# Mutations in a minibinder against a Myxococcota peroxiredoxin

The target was a thioredoxin-dependent peroxiredoxin from Myxococcota.

Target sequence: MLSASPTIAASGCSGAVTRPDGGTGLLKQGDEPPALSSTAHDGAAIDLRALGGAPTVIYFYPKDNTPGCTKEACAFRDAWKKLEEAGIRVVGVSSDSLESHKAFAAEHELPFSLVADEQLTWAKGFGVDSTGGFVHRVTFLIGRDGKIAKVYPDVDPGVHAAEVIADVAALPG

Starting binder: QSIIERLFEAALRRLRESPGASPSDISFMEWLHDDFLEEEEDEDDSEKARRRRRENYAFYKENLRFILRRIANNQ

Predicted complex (target, then binder):
Amino acid sequence: MLSASPTIAASGCSGAVTRPDGGTGLLKQGDEPPALSSTAHDGAAIDLRALGGAPTVIYFYPKDNTPGCTKEACAFRDAWKKLEEAGIRVVGVSSDSLESHKAFAAEHELPFSLVADEQLTWAKGFGVDSTGGFVHRVTFLIGRDGKIAKVYPDVDPGVHAAEVIADVAALPG
Amino acid sequence: QSIIERLFEAALRRLRESPGASPSDISFMEWLHDDFLEEEEDEDDSEKARRRRRENYAFYKENLRFILRRIANNQ
């Protein structure tokens, strides 16, 4: 039986991310995260489709050990007591190796999980620009329903942990 | 002012003037430029700090070359 042919207008721009689900650009509020899983540097199993129940921060950053990426990671570390009290899980994601993540976390005593997205699969699934091999700085807040509650496409490393904590307090439930 | 710093400034100017430039690329390059300047100001002369600086300089140069290629392709 023949079905009606869908008309797909491909309007590509340089720099637009085509996601494996067929969409373009960053995932948005209300979207499900991609069906992906990984074992983080600390041995934690992270399954993006099993995140319901507690809020989760997925923050993409370009590279371990740069001054700005270090500042962002340390700000989450310094806020860790408040993040734990609010029940917030934190996962950092870059294209660095698992070995680099282990060293980075050990040096700065990072208490949260880092995922080695060496194949850029997570970046592509979220629609984060990674052409050139380094992911752009974008954060996704996953709500208690397991769906994206907020996207932060332009992060100030010095204040981001505090703004995420405040935004979680405003979530339903 | 180093040659790399001047190239960052030229690339940023060209991105901001380009009608097809992605706002995401502009924000990323502004951040990279600031990060590069902070790295240049680091006076730690330990072997660990020198290795970190070399790795980061390679990262800054790679992203600068990538953005310059994008600009050229959007002409």

All structures and effects on binding described here were computed, and none was tested by experiment.

1. Ser24 to Gly with Phe59 to Leu was predicted to be strongly deleterious relative to the starting binder, the first template. Ser24 had hydrogen-bonded to target His136, and Phe59 had packed against target Pro62, Lys63, Thr66 and Phe134. The variant could not be placed reliably on the target. Losing the hydroxyl, the aromatic ring or both may have been responsible.

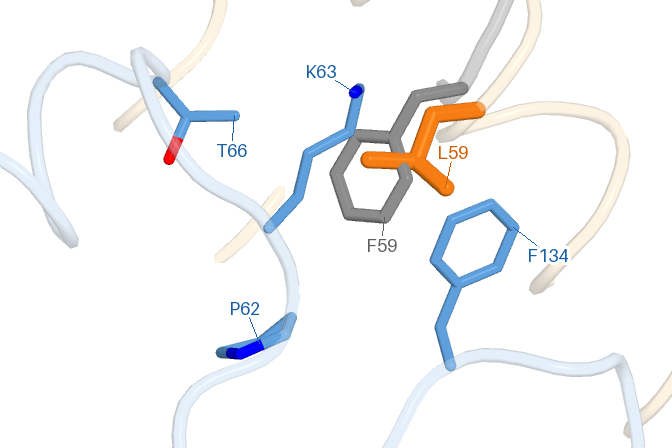
Phe59 to Leu overlaid on the template's pose, with the old side chain gray, the new one orange, and target Pro62, Lys63, Thr66 and Phe134 blue. Here and below, any dashes link polar atoms that lie close in one sampled model; only those that persist from model to model count as bonds in the text.

2. Asp35 to Asn was also predicted to be strongly deleterious. Asp35, in the binder's second helix, had rested on target Pro67 and hydrogen-bonded to the backbone of Gly68. With Asn, the binding mode became uncertain. Since Asn is similar in size but uncharged, the site probably favored a carboxylate as its hydrogen-bond acceptor.

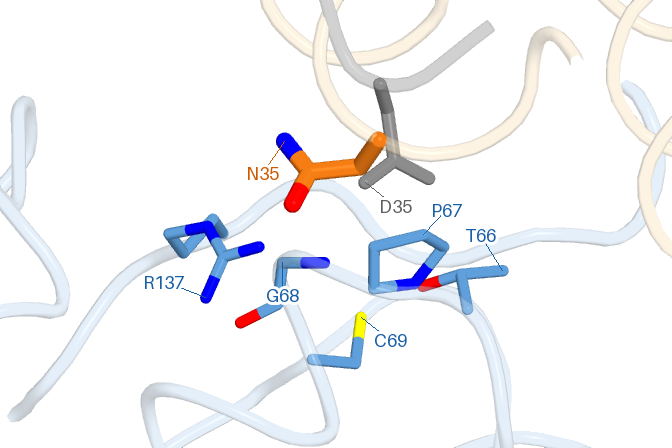
Asp35 to Asn on the template's pose, with target Thr66, Pro67, Gly68, Cys69 and Arg137.

3. For Phe66 to Met, the predicted effect was strongly deleterious. The ring, on the binder's third helix, had lain against target Thr131 and Gly132, and no convincing complex emerged without it. A flat, rigid ring may cover this loop better than a flexible chain.

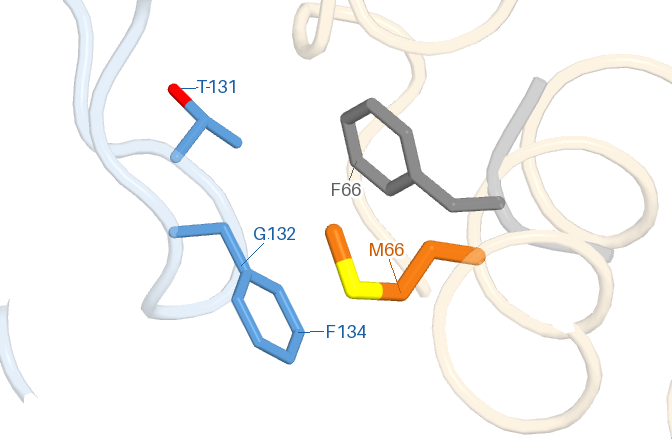
Phe66 to Met beside target Thr131, Gly132 and Phe134.

4. Phe8 to Tyr was predicted to be deleterious. Neither residue, in the binder's first helix, touched the target consistently. Elsewhere, binder Phe28 gained packing with target Thr131, while binder Glu62 lost its contact with target Phe134 and binder Arg70 its hydrogen bond to Thr131. The effect was presumably indirect, perhaps through packing among the binder's helices.

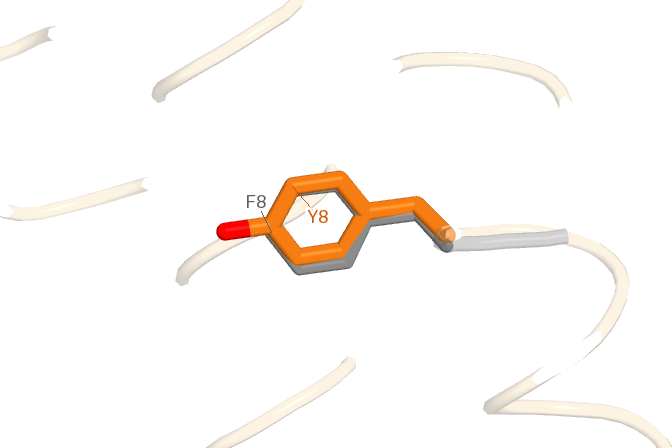
Phe8 to Tyr, with no target residue close enough to show.

5. Together, Glu55 to Gln and Asn74 to Asp were predicted to be strongly deleterious. The original third-helix residues had only grazed target Lys63 and Ser14, respectively, yet the variant had no dependable placement. Such marginal contacts did not explain the result.

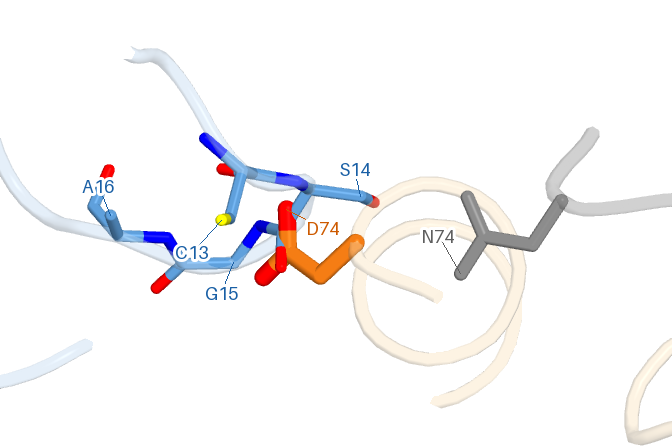
Asn74 to Asp on the template's pose, with target Cys13, Ser14, Gly15 and Ala16.

6. Glu62 to Tyr was predicted to be beneficial, and this variant became the template. Glu62, in the third helix, had packed only against target Phe134. Tyr kept that contact, added packing with target Gly132 and hydrogen-bonded to its backbone. A ring tipped with a hydroxyl probably suited a loop offering both an aromatic neighbor and accessible backbone.

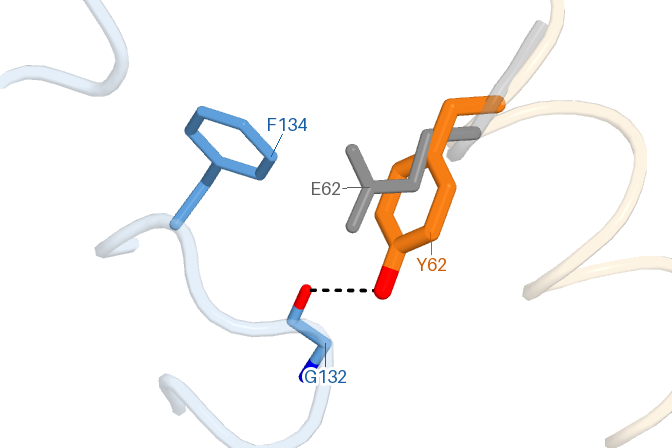
Glu62 to Tyr beside target Gly132 and Phe134.

7. Combining Phe28 to Glu with Glu38 to Val was predicted to be strongly deleterious. In the second helix, Phe28 had packed against target Pro62 and His136, while Glu38 had touched target Pro67 and formed a salt bridge with Lys71. The variant lacked a reliable binding mode. Either placing a charge at a packing site or removing the salt bridge could have accounted for this.

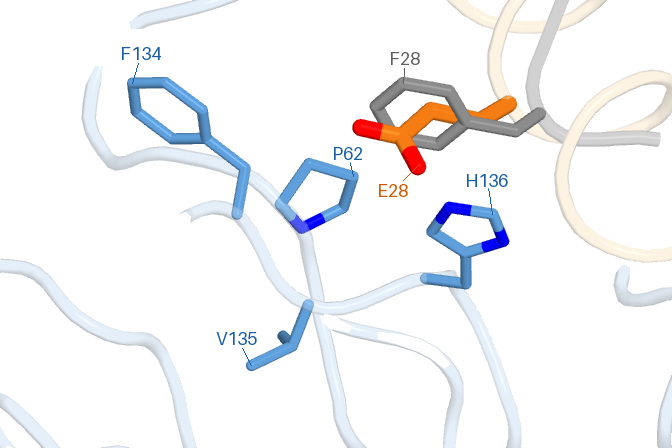
Phe28 to Glu on the template's pose, with target Pro62, Phe134, Val135 and His136.

8. Phe59 to Tyr was predicted to be neutral and was not kept. Both rings packed against target Lys63, Thr66 and Phe134, suggesting that the hydroxyl was merely tolerated. Binder Ser24 gained a hydrogen bond to target Asp129, and binder Asp25 and Phe28 gained contacts with target Thr131. Meanwhile, binder Asp35 lost a hydrogen bond to Thr66, and binder Arg70 its salt bridge with Asp129.

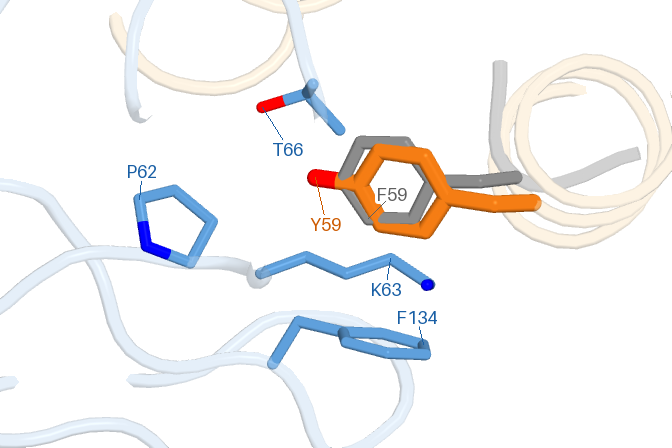
Phe59 to Tyr among target Pro62, Lys63, Thr66 and Phe134.

9. Trp31 to Glu with Lys48 to Arg was predicted to be beneficial, and both mutations entered the template. Where Trp31 had packed against target Arg137, Glu formed a salt bridge, while Arg48 preserved the salt bridge that Lys had made with target Glu107. Binder Ser24, Asp25 and Phe28 gained the same contacts as in variant 8, and Arg70 again lost its salt bridge. Charge pairing with Arg137 was a plausible explanation, but neither mutation was tried alone.

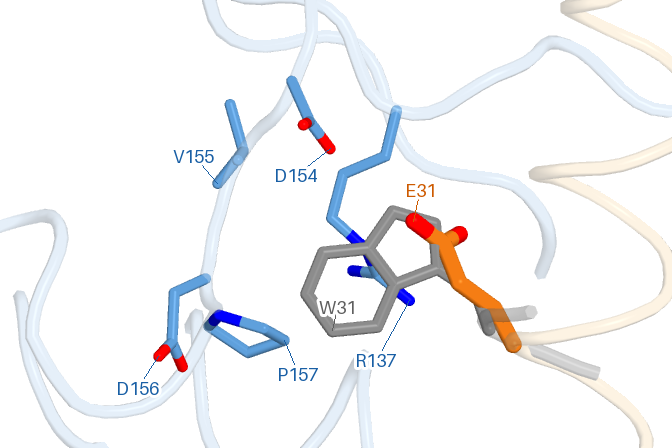
Trp31 to Glu near target Arg137, Asp154, Val155, Asp156 and Pro157.

10. The prediction for Asp35 to Glu was deleterious. Glu retained the contacts with target Pro67 and Gly68, adding hydrogen bonds to Thr66 and the Cys69 backbone and a salt bridge with Arg137. However, binder Asp25 lost its hydrogen bond to target Thr131, and binder Phe28 its packing with target Thr131 and Phe134. The longer side chain may have gained local contacts by displacing the rest of its helix.

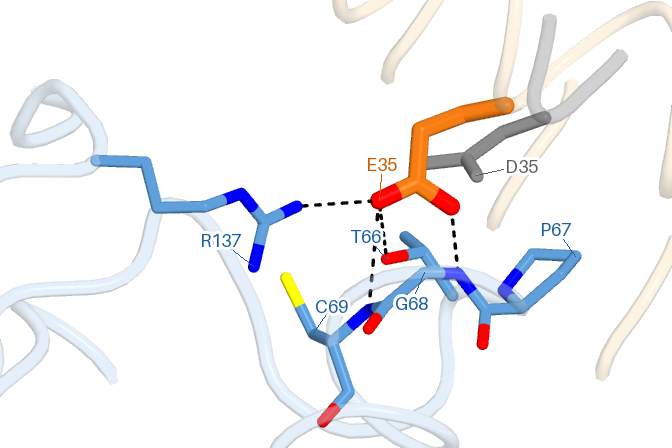
Asp35 to Glu with target Thr66, Pro67, Gly68, Cys69 and Arg137.

11. Phe59 to Tyr, repeated on the newer template, was again predicted to be neutral, and Phe stayed. Packing against target Lys63, Thr66 and Phe134 persisted. Binder Arg70 regained its salt bridge with target Asp129, while binder Ser24, Asp25 and Phe28 lost the contacts acquired in variant 9.

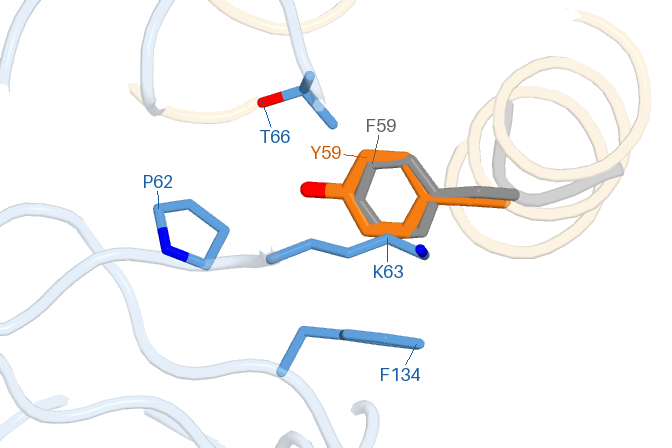
Phe59 to Tyr beside target Pro62, Lys63, Thr66 and Phe134.

12. Gln1 to Met had a neutral predicted effect and was not carried forward. Neither side chain, at the binder's N-terminus, made lasting contact with the target.

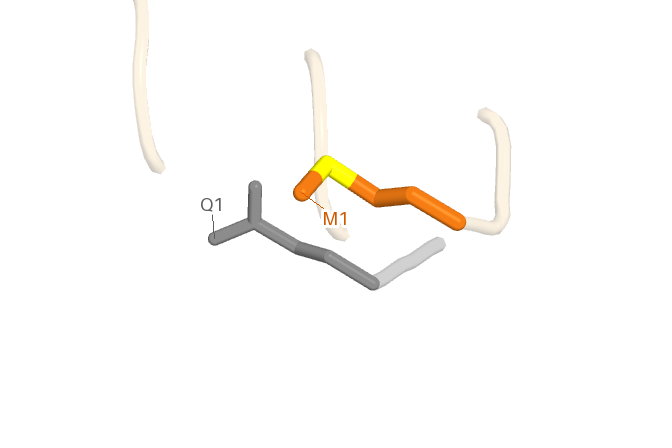
Gln1 to Met, with no target residue near enough to draw.

13. Ile67 to Asn was predicted to be neutral, leaving the template unchanged. Ile67, in the third helix, had packed against target Thr131, whereas Asn found no regular partner. Binder Ser24, Asp25 and Phe28 again lost their recently acquired contacts, and binder Glu31 approached the like-charged target Asp154. The lost contacts therefore appeared dispensable.

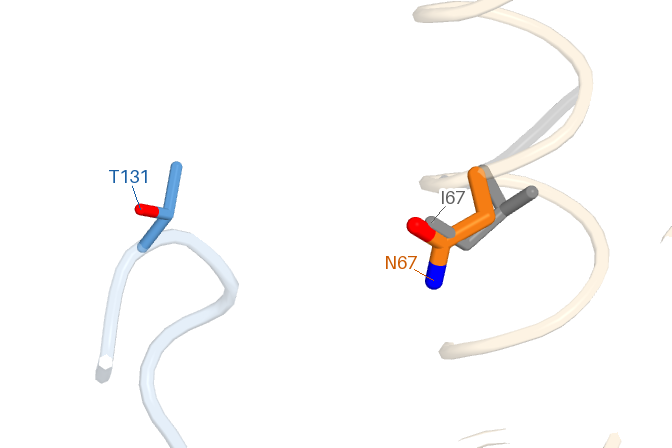
Ile67 to Asn near target Thr131.

14. Ser22 to Thr was likewise predicted to be neutral and was not adopted. In this binder loop, Ser had only brushed target Asp129, while Thr packed against target Gly15. The changes elsewhere matched those in variant 13, with no evident net effect.

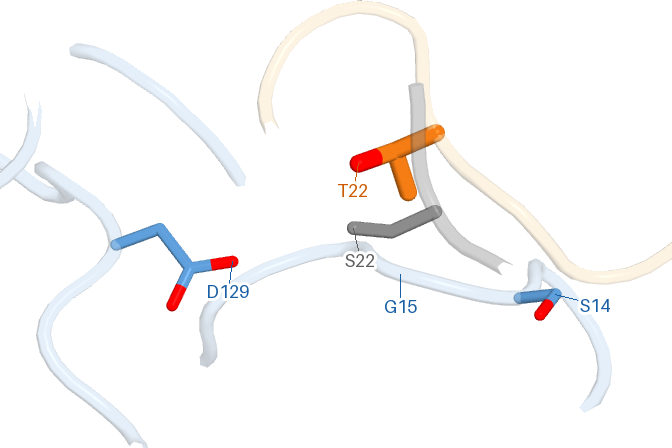
Ser22 to Thr with target Ser14, Gly15 and Asp129.

15. Asp35 to Leu with Phe59 to Ser was predicted to be strongly deleterious. No trustworthy complex was obtained. A Leu side chain cannot hydrogen-bond to target Gly68, and Ser was probably too small to replace the ring against target Lys63, Thr66 and Phe134. The two effects could not be separated.

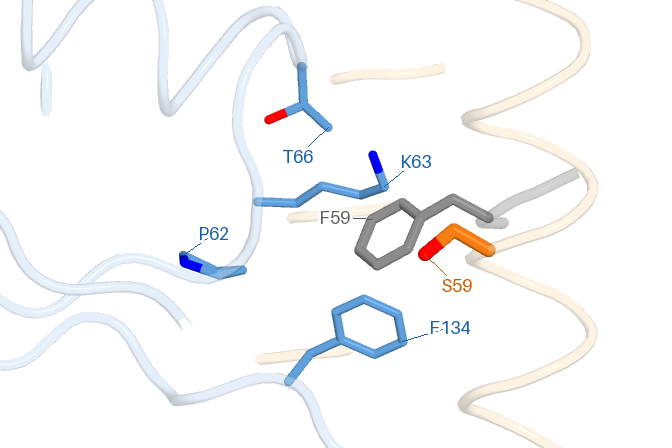
Phe59 to Ser on the template's pose, with target Pro62, Lys63, Thr66 and Phe134.

The best design was variant 9, carrying Trp31 to Glu, Lys48 to Arg and Glu62 to Tyr. Together, these were predicted to be strongly beneficial relative to the starting binder.

Final binder: QSIIERLFEAALRRLRESPGASPSDISFMEELHDDFLEEEEDEDDSERARRRRRENYAFYKYNLRFILRRIANNQ

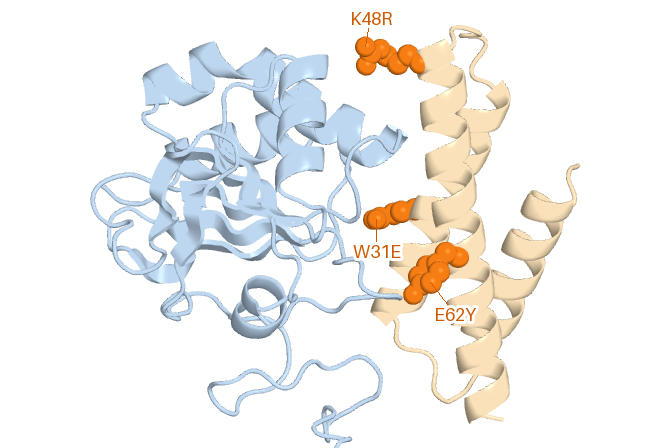
The final complex, with the target pale blue, the binder pale orange and the mutated side chains as orange spheres.

Overall, the predictions favored an interface of aromatic and charged residues on the binder's second and third helices. Binder Phe28, Phe or Tyr at 59, and Phe66 covered the target loops spanning Pro62 to Thr66 and Thr131 to His136, while binder Tyr62 added packing and a backbone hydrogen bond. Position 35 favored the short carboxylate of Asp against target Gly68. The preferred design also paired binder Glu31, Glu38 and Arg48 with target Arg137, Lys71 and Glu107, respectively, although their individual contributions were not isolated.

The predictions argued against changing the length or charge of binder Asp35, replacing the rings at 28, 59 or 66 with nonaromatic side chains, placing Tyr at 8, or combining Gln55 with Asp74. The evidence for ring loss at 28 and 59 came only from double mutations. Positions 1, 22 and 67 tolerated the substitutions tried, and extra local contacts did not reliably improve predicted binding.